Q: What surface does this minibinder cover on its target, a DUF3830 domain-containing protein from Nitratireductor?

Target: MTITGSDRPTHVRIGLSGVDLSIRLRLRWDSAPATCKAVLDLLPVRHQVWHAKYANNEIYTLCKMPDPVPAAESLSVYPSRGDLVYLPLPQGVPLPPGIPGVADGELALDLAYFYESGNSLLSGPHGPIPGTIIATAESLDDIDAMAAACRDVWFKGAAGRQMWIEAG

Starting binder: REIDLEIDDDSVRLRVDGLELVFDREDFGDFDLGDLSSEDLEYLANYIQSSPDQGPDGVLRINSPPQKENFKRFLRELKEQ

In silico complex, binder last:
């Protein structure tokens, strides 16, 4: 008797609080199966959004590390536009208070969406942090439409805004 | 929110609600520090508060070429606002 596979999601969706747009990304099960599963076990997430100062065109949110932590898969330091990236932060990175599920002294996970090209994960204040690309957007038009809302996190401020990520 | 700007001969210190950024004056490029409007200061404050990043001593210093390029890009786009 063949047991049919799990009913695993094929996509995730990302959005910003107060913004009607969202963007759908195909999970990269073939290149990062353990990481995709680990991240899905954390979803849904709706936390304070941030915009990068170092990796250029990135919005991100902070959440707890998965348990167990998956082995490294498909690491990159040059995410492309439309990529969702799993970025475990190293010990000693200062964290803002109030990350759900993260106590003082615990590690946090950075889940980052890159909305435009020209990105590098080599130059942060804590050294290179390679990430696993876990999902990529399917539509260039959707990437373009979402990019303006992502850029607004930078120029109009992140305060009081949330990034949400959910399966489907 | 509270915004403090301090300019020395060699460096600029910008502080917003307990977050602090320090960079070399040469990283301003062609900006005239005396011409910063209150709107310009609000955009700079948004830059500081766009992430919780801090250096090891609680101060974020812009000192690597990629950090400098990122900050200069923000300043150029600020000028285009």
């Amino acid at each position: 008797m063949t047991i049919t596979g799990s009913d695993r999601p094929t996509h995730v969706r990302i959005g910003l609080s107060g913004v009607d747009l969202s963007i759908r990304l195909r999970l990269r099960w073939d290149s990062a199966p353990a990481t995709c599963k680990a991240v899905l076990d954390l979803l849904p997430v709706r936390h304070q959004v941030w915009h990068a100062k170092y990796a250029n065109n990135e919005i991100y949110t902070l959440c707890k590390m998965p348990d167990p932590v998956p082995a490294a898969e498909s690491l990159s330091v040059y995410p492309s536009r439309g990529d969702l990236v799993y970025l475990p932060l190293p010990q000693g990175v200062p964290l803002p208070p109030g990350i759900p599920g993260v106590a003082d002294g615990e590690l946090a996970l950075d889940l980052a969406y890159f909305y435009e090209s020209g990105n590098s994960l080599l130059s942060g204040p804590h050294g290179p942090i390679p990430g696993t690309i876990i999902a990529t957007a399917e539509s260039l038009d959707d990437i373009d439409a979402m990019a303006a809302a992502c850029r607004d996190v930078w120029f109009k401020g992140a305060a009081g805004r949330q990034m949400w990520i959910e399966a489907g | 929110r509270e915004i403090d700007l301090e300019i020395d001969d060699d460096s600029v210190r910008l502080r917003v609600d307990g977050l602090e950024l320090v960079f070399d004056r040469e990283d301003f490029g062609d900006f005239d520090l005396g011409d910063l409007s209150s709107e310009d200061l609000e955009y700079l404050a948004n830059y500081i508060q766009s992430s919780p990043d801090q250096g090891p001593d609680g101060v974020l210093r812009i000192n690597s070429p990629p950090q400098k390029e990122n900050f200069k890009r923000f300043l150029r786009e600020l000028k285009e606002q």

A: It covers a target loop carrying W50, K53 and Y54, and a neighboring helix presenting W154 and F155. The patch is largely aromatic, with a lysine among the rings. The binder meets it with two helices and loop residues between them. All structures and outcomes here are computed rather than measured, so read every effect on binding as a prediction.

Q: Call the best binder so far the template, beginning with this one. Should I expect Y47->F, P56->E and N70->D together to boost binding?

A: No, expect a steep decline. In the binder's first helix, Y47 rests against target K53 and W154. N70, in the second, touches both and hydrogen-bonds to target N56, while binder P56 has no lasting contact. The mutant removes a hydroxyl and adds two negative charges, but it has no reliable modeled placement, and no single mutation can be blamed.

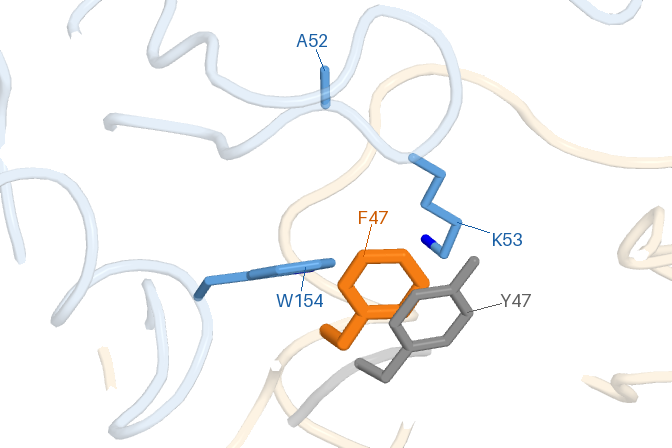
Y47->F overlaid on the template's pose near target A52, K53 and W154, with the old side chain gray, the new one orange and target residues blue. Throughout, dashed lines are the polar contacts of just the one model drawn; the text goes by what most predictions agree on, which may be fewer bonds.

Q: What is your best estimate: does combining Y47->R, N70->E and Q81->M strengthen, weaken or preserve binding?

A: It weakens binding greatly, by this estimate. Two neutral binder side chains beside target K53 and W154 become charged, while the terminal Q81 has no stable contact to lose. Giving up the ring at position 47 may hurt, but the mutant's position is too uncertain to show how.

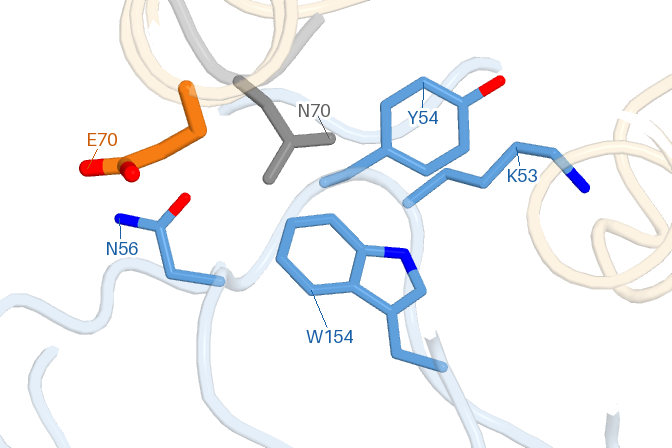
N70->E overlaid on the template's pose, with target K53, Y54, N56 and W154.

Q: Does Q54->D give better affinity than the template has?

A: No, predicted affinity is about equal, so the template stays. Binder loop residue Q54 only grazes target P94 and H126. Aspartate forms a salt bridge with target K53, and binder S51 gains contact with target Y60. The cost of pulling water away from the charges may cancel the benefit of pairing them.

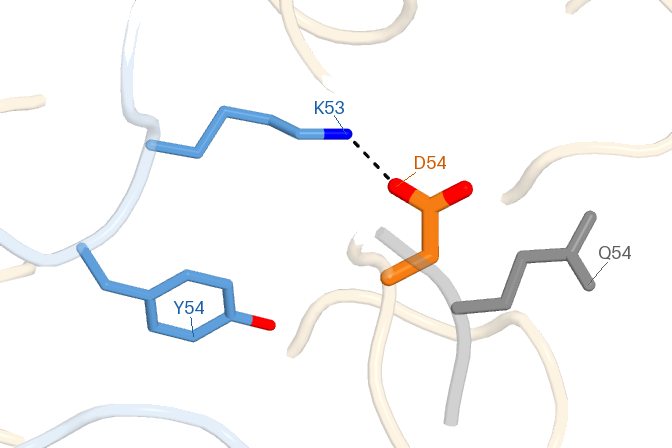
Q54->D with target K53 and Y54.

Q: Pick the word for the I48->E mutant's binding: stronger or weaker?

A: Much weaker, as predicted. Binder I48, in the first helix, hydrogen-bonds to target K53 through its backbone. Glutamate could do that too, so this contact does not explain why the mutant finds no convincing placement. Perhaps the hydrophobic side chain helps hold the helix in position.

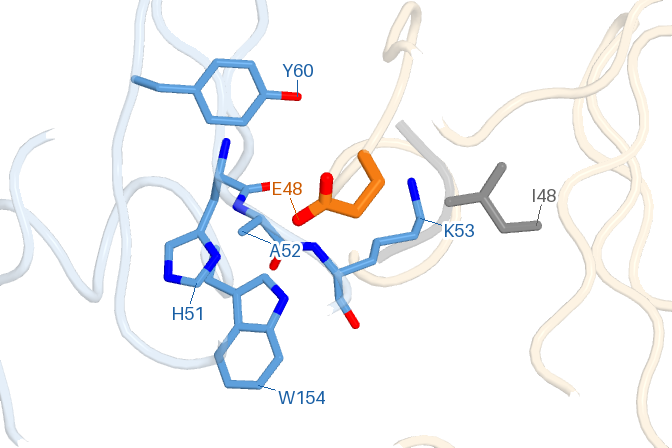
I48->E overlaid on the template's pose, with target H51, K53, Y60 and W154.

Q: Is binding preserved, improved or reduced following Q67->M?

A: Improved, in the prediction, and this mutant becomes the template. Both side chains lie against target Y54 from the binder's second helix. Methionine replaces a polar amide with a flexible, hydrophobic thioether, which probably suits the aromatic ring better. Binder L21 also comes into contact with target K53.

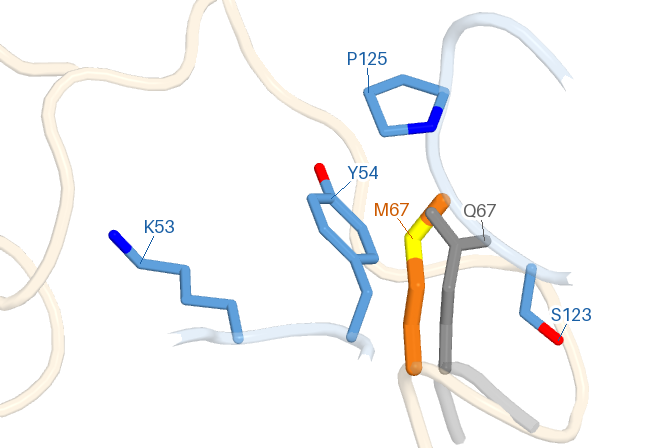
Q67->M with target K53, Y54, S123 and P125.

Q: Suppose someone swaps in E77->W. Is that an upgrade for binding?

A: No, it is predicted to be a wash, and E77 stays. This second-helix residue already touches target F155, and tryptophan reaches target K156 as well. Hydrogen bonds elsewhere are both made and broken, so the larger ring seems to rearrange the interface without a net gain.

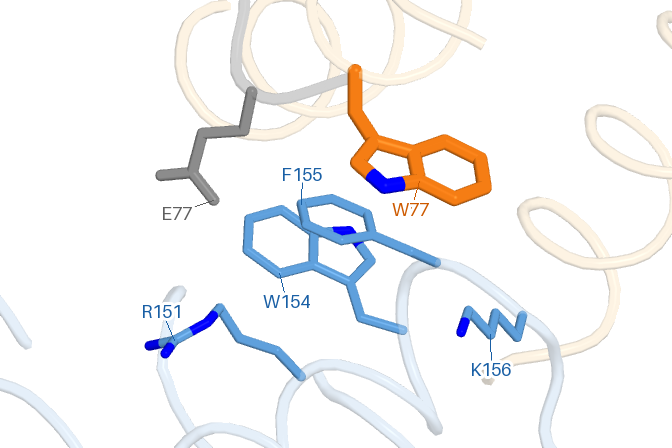
E77->W with target R151, W154, F155 and K156.

Q: Should I expect F74->D to boost binding?

A: No, expect a large drop. Binder F74, in the second helix, nestles against target W154 and F155. Aspartate keeps the F155 contact and forms a salt bridge with target R151, but loses W154. A charge pair appears to be a poor substitute for a ring spanning both aromatics.

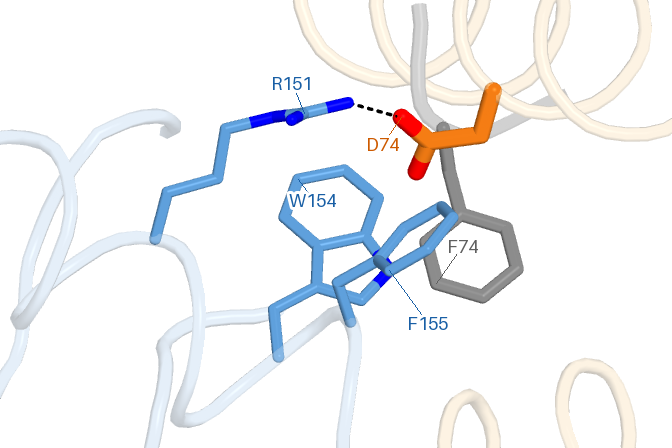
F74->D with target R151, W154 and F155, the template overlaid on the mutant's pose.

Q: By your best estimate, does F74->L strengthen, weaken or preserve binding?

A: It weakens binding sharply, by this estimate. Leucine still meets target F155, but it too loses target W154. Since leucine is hydrophobic, greasiness alone seems insufficient here. The reach and flat face of a ring probably matter.

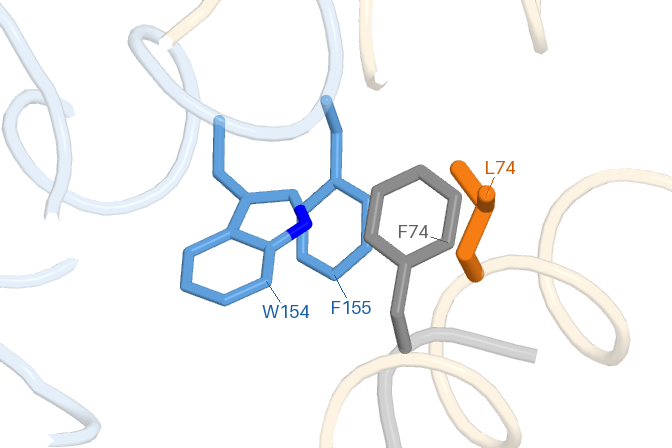
F74->L with target W154 and F155.

Q: Do L21->P, P52->Q and E77->D together give better affinity than the template has?

A: No, far poorer predicted affinity. Binder position 21 loses its contact with target K53, and proline, lacking a backbone NH, may disturb the strand it occupies. Binder Q52 still meets target W50 and P96, and D77 still meets target F155, as their predecessors do. The share of each mutation is unresolved.

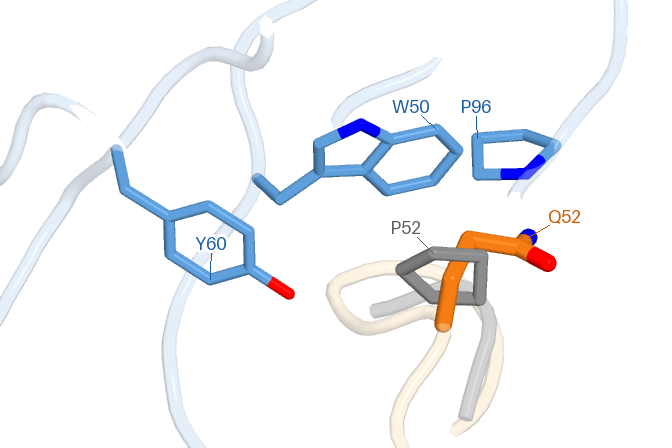
P52->Q with target W50, Y60 and P96.

Q: Which word fits binding with N70->D, F74->Y and L78->Y: stronger or weaker?

A: Stronger, as modeled, and all three second-helix mutations enter the template. Binder D70 stays against target K53 but gives up target W154 and N56. Y74 keeps a ring against target W154 and F155, and Y78, like the leucine, only brushes F155. Binder S50 gains a hydrogen bond to target K53. A negative charge near that lysine may help, but no mutation can take the credit alone, and N70->D also belongs to an earlier combination that fares badly.

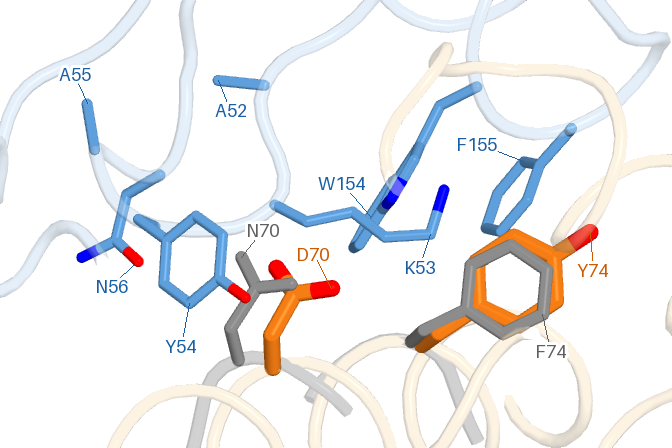
N70->D and F74->Y with target residues including K53, N56, W154 and F155.

Q: Following P52->S, is binding preserved, improved or reduced?

A: Greatly reduced, by prediction. Binder P52 sits in the loop after the first helix, against target W50 and P96. With serine, no dependable binding pose emerges. Proline probably supplies both a nonpolar ring to lay against tryptophan and a restraint on the loop's shape.

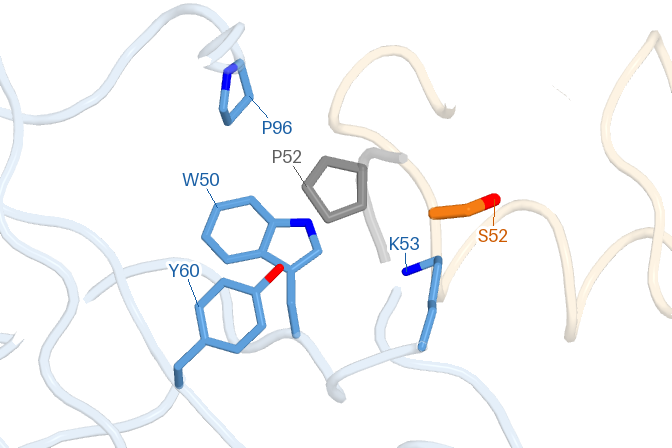
P52->S with target W50, K53, Y60 and P96.

Q: Suppose P52->Q goes in by itself. Would that be an upgrade?

A: No, a major predicted downgrade. Glutamine touches target W50 and P96 in the earlier triple mutant, but on this template the complex is too uncertain to assign contacts. Both a short and a longer polar replacement fare poorly, which suggests that proline's shape and stiffness matter.

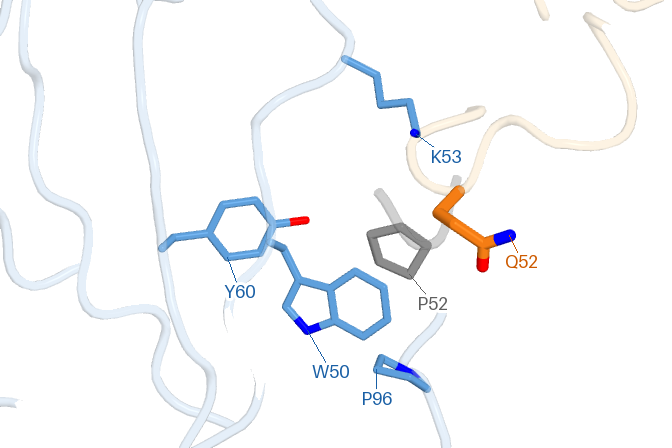
P52->Q with target W50, K53, Y60 and P96.

Q: Should I expect a boost in binding from R73->F?

A: No, expect a severe decline. From the binder's second helix, R73 lies along target W154 and hydrogen-bonds to target N57. Phenylalanine cannot make that bond and only skims target W154 and F155. Even beside aromatics, a long, flexible side chain with a polar tip can apparently fit better than another ring.

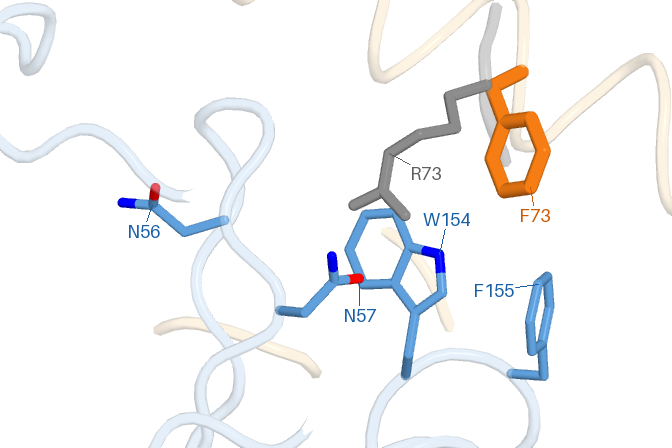
R73->F with target N56, N57, W154 and F155.

Q: Would you estimate that P66->K strengthens, weakens or preserves binding?

A: It weakens binding a great deal, by this estimate. Binder P66, in the second helix, fits against target Y54 and S123. Lysine loses both and scarcely reaches target A55, while binder N46 loses contacts with target F155 and K156. The compact proline may help seat the binder across both parts of the site.

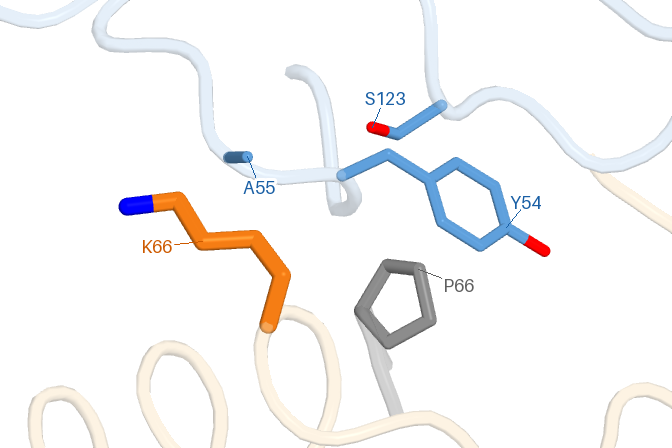
P66->K with target Y54, A55 and S123.

Q: Does P56->S give the binder better affinity than the template has?

A: Yes, better predicted affinity, and it becomes the template. Neither residue at this loop position touches the target consistently, so direct contacts do not explain the gain. A more flexible loop may let other residues settle. Binder L21 and I48 regain target K53, and binder Q54 meets target P94, although binder N46 loses target F155.

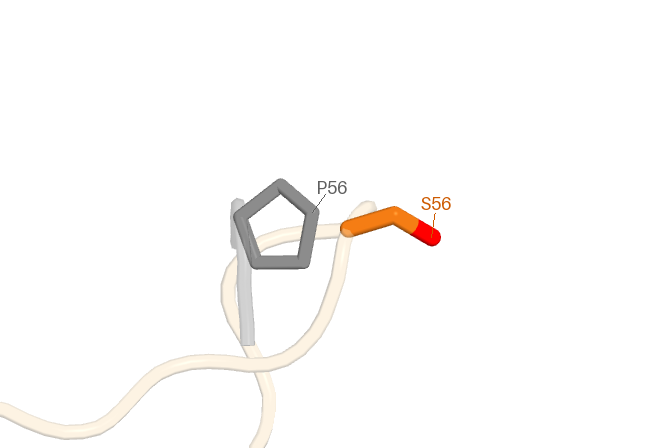
P56->S, the template overlaid on the mutant's pose, with no target residue near enough to draw.

Q: Suppose someone swaps in Y74->S. Is that an upgrade for binding?

A: No, a large downgrade is expected. Binder Y74 lies against target W154 and F155 and hydrogen-bonds to the F155 backbone. Serine retains only the W154 contact. It has a hydroxyl too, but without the ring it seems too short to span the pair.

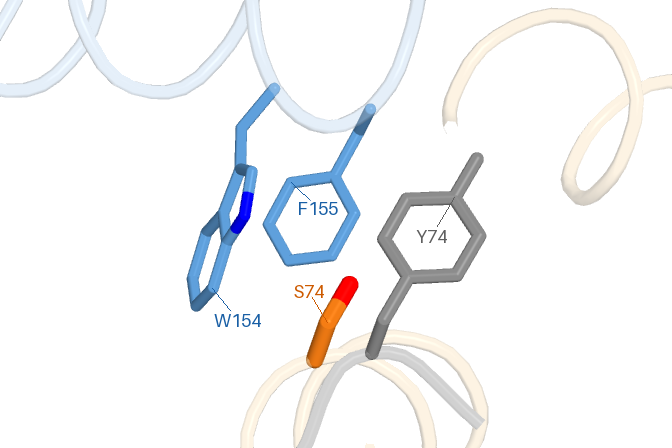
Y74->S with target W154 and F155.

Q: Which design comes out best overall?

A: The one carrying P56->S, Q67->M, N70->D, F74->Y and L78->Y. It is predicted to bind far better than the starting binder, and its interface is modeled with confidence.

Its sequence: REIDLEIDDDSVRLRVDGLELVFDREDFGDFDLGDLSSEDLEYLANYIQSSPDQGSDGVLRINSPPMKEDFKRYLREYKEQ

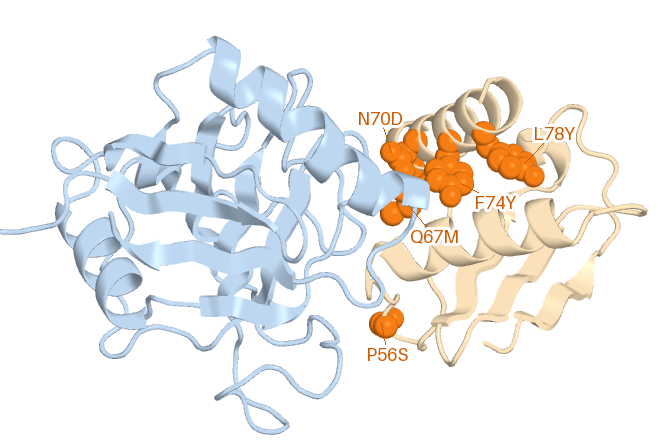
The whole final complex, with the target pale blue, the binder pale orange and side chains that differ from the start as orange spheres.

Q: What does this target want from a binder?

A: At target W154 and F155, the predictions favor an aromatic ring at binder position 74 that touches both, with arginine at 73 alongside W154. Binder Y43, E77 and Y78 complete that patch in the best design.

Along the target loop, they favor binder P52 against target W50 and P96, and binder P66 and M67 near target Y54. Target K53 is held by hydrogen bonds from the backbones of binder Y47 and I48 and from the small polar S50 and S51, with binder D70 adjacent. Support for D70, Y74 and Y78 over their starting residues comes only as a set. Away from the target, serine is preferred to proline at binder position 56.

The predictions argue against nonaromatic residues at binder position 74, polar replacements for the prolines at 52 and 66, glutamate at 48 and phenylalanine at 73. An added salt bridge at 54 or a bigger ring at 77 brings no clear gain. Overall, they favor well-fitted nonpolar surfaces against the target's rings and hydrogen-bond acceptors around its lysine.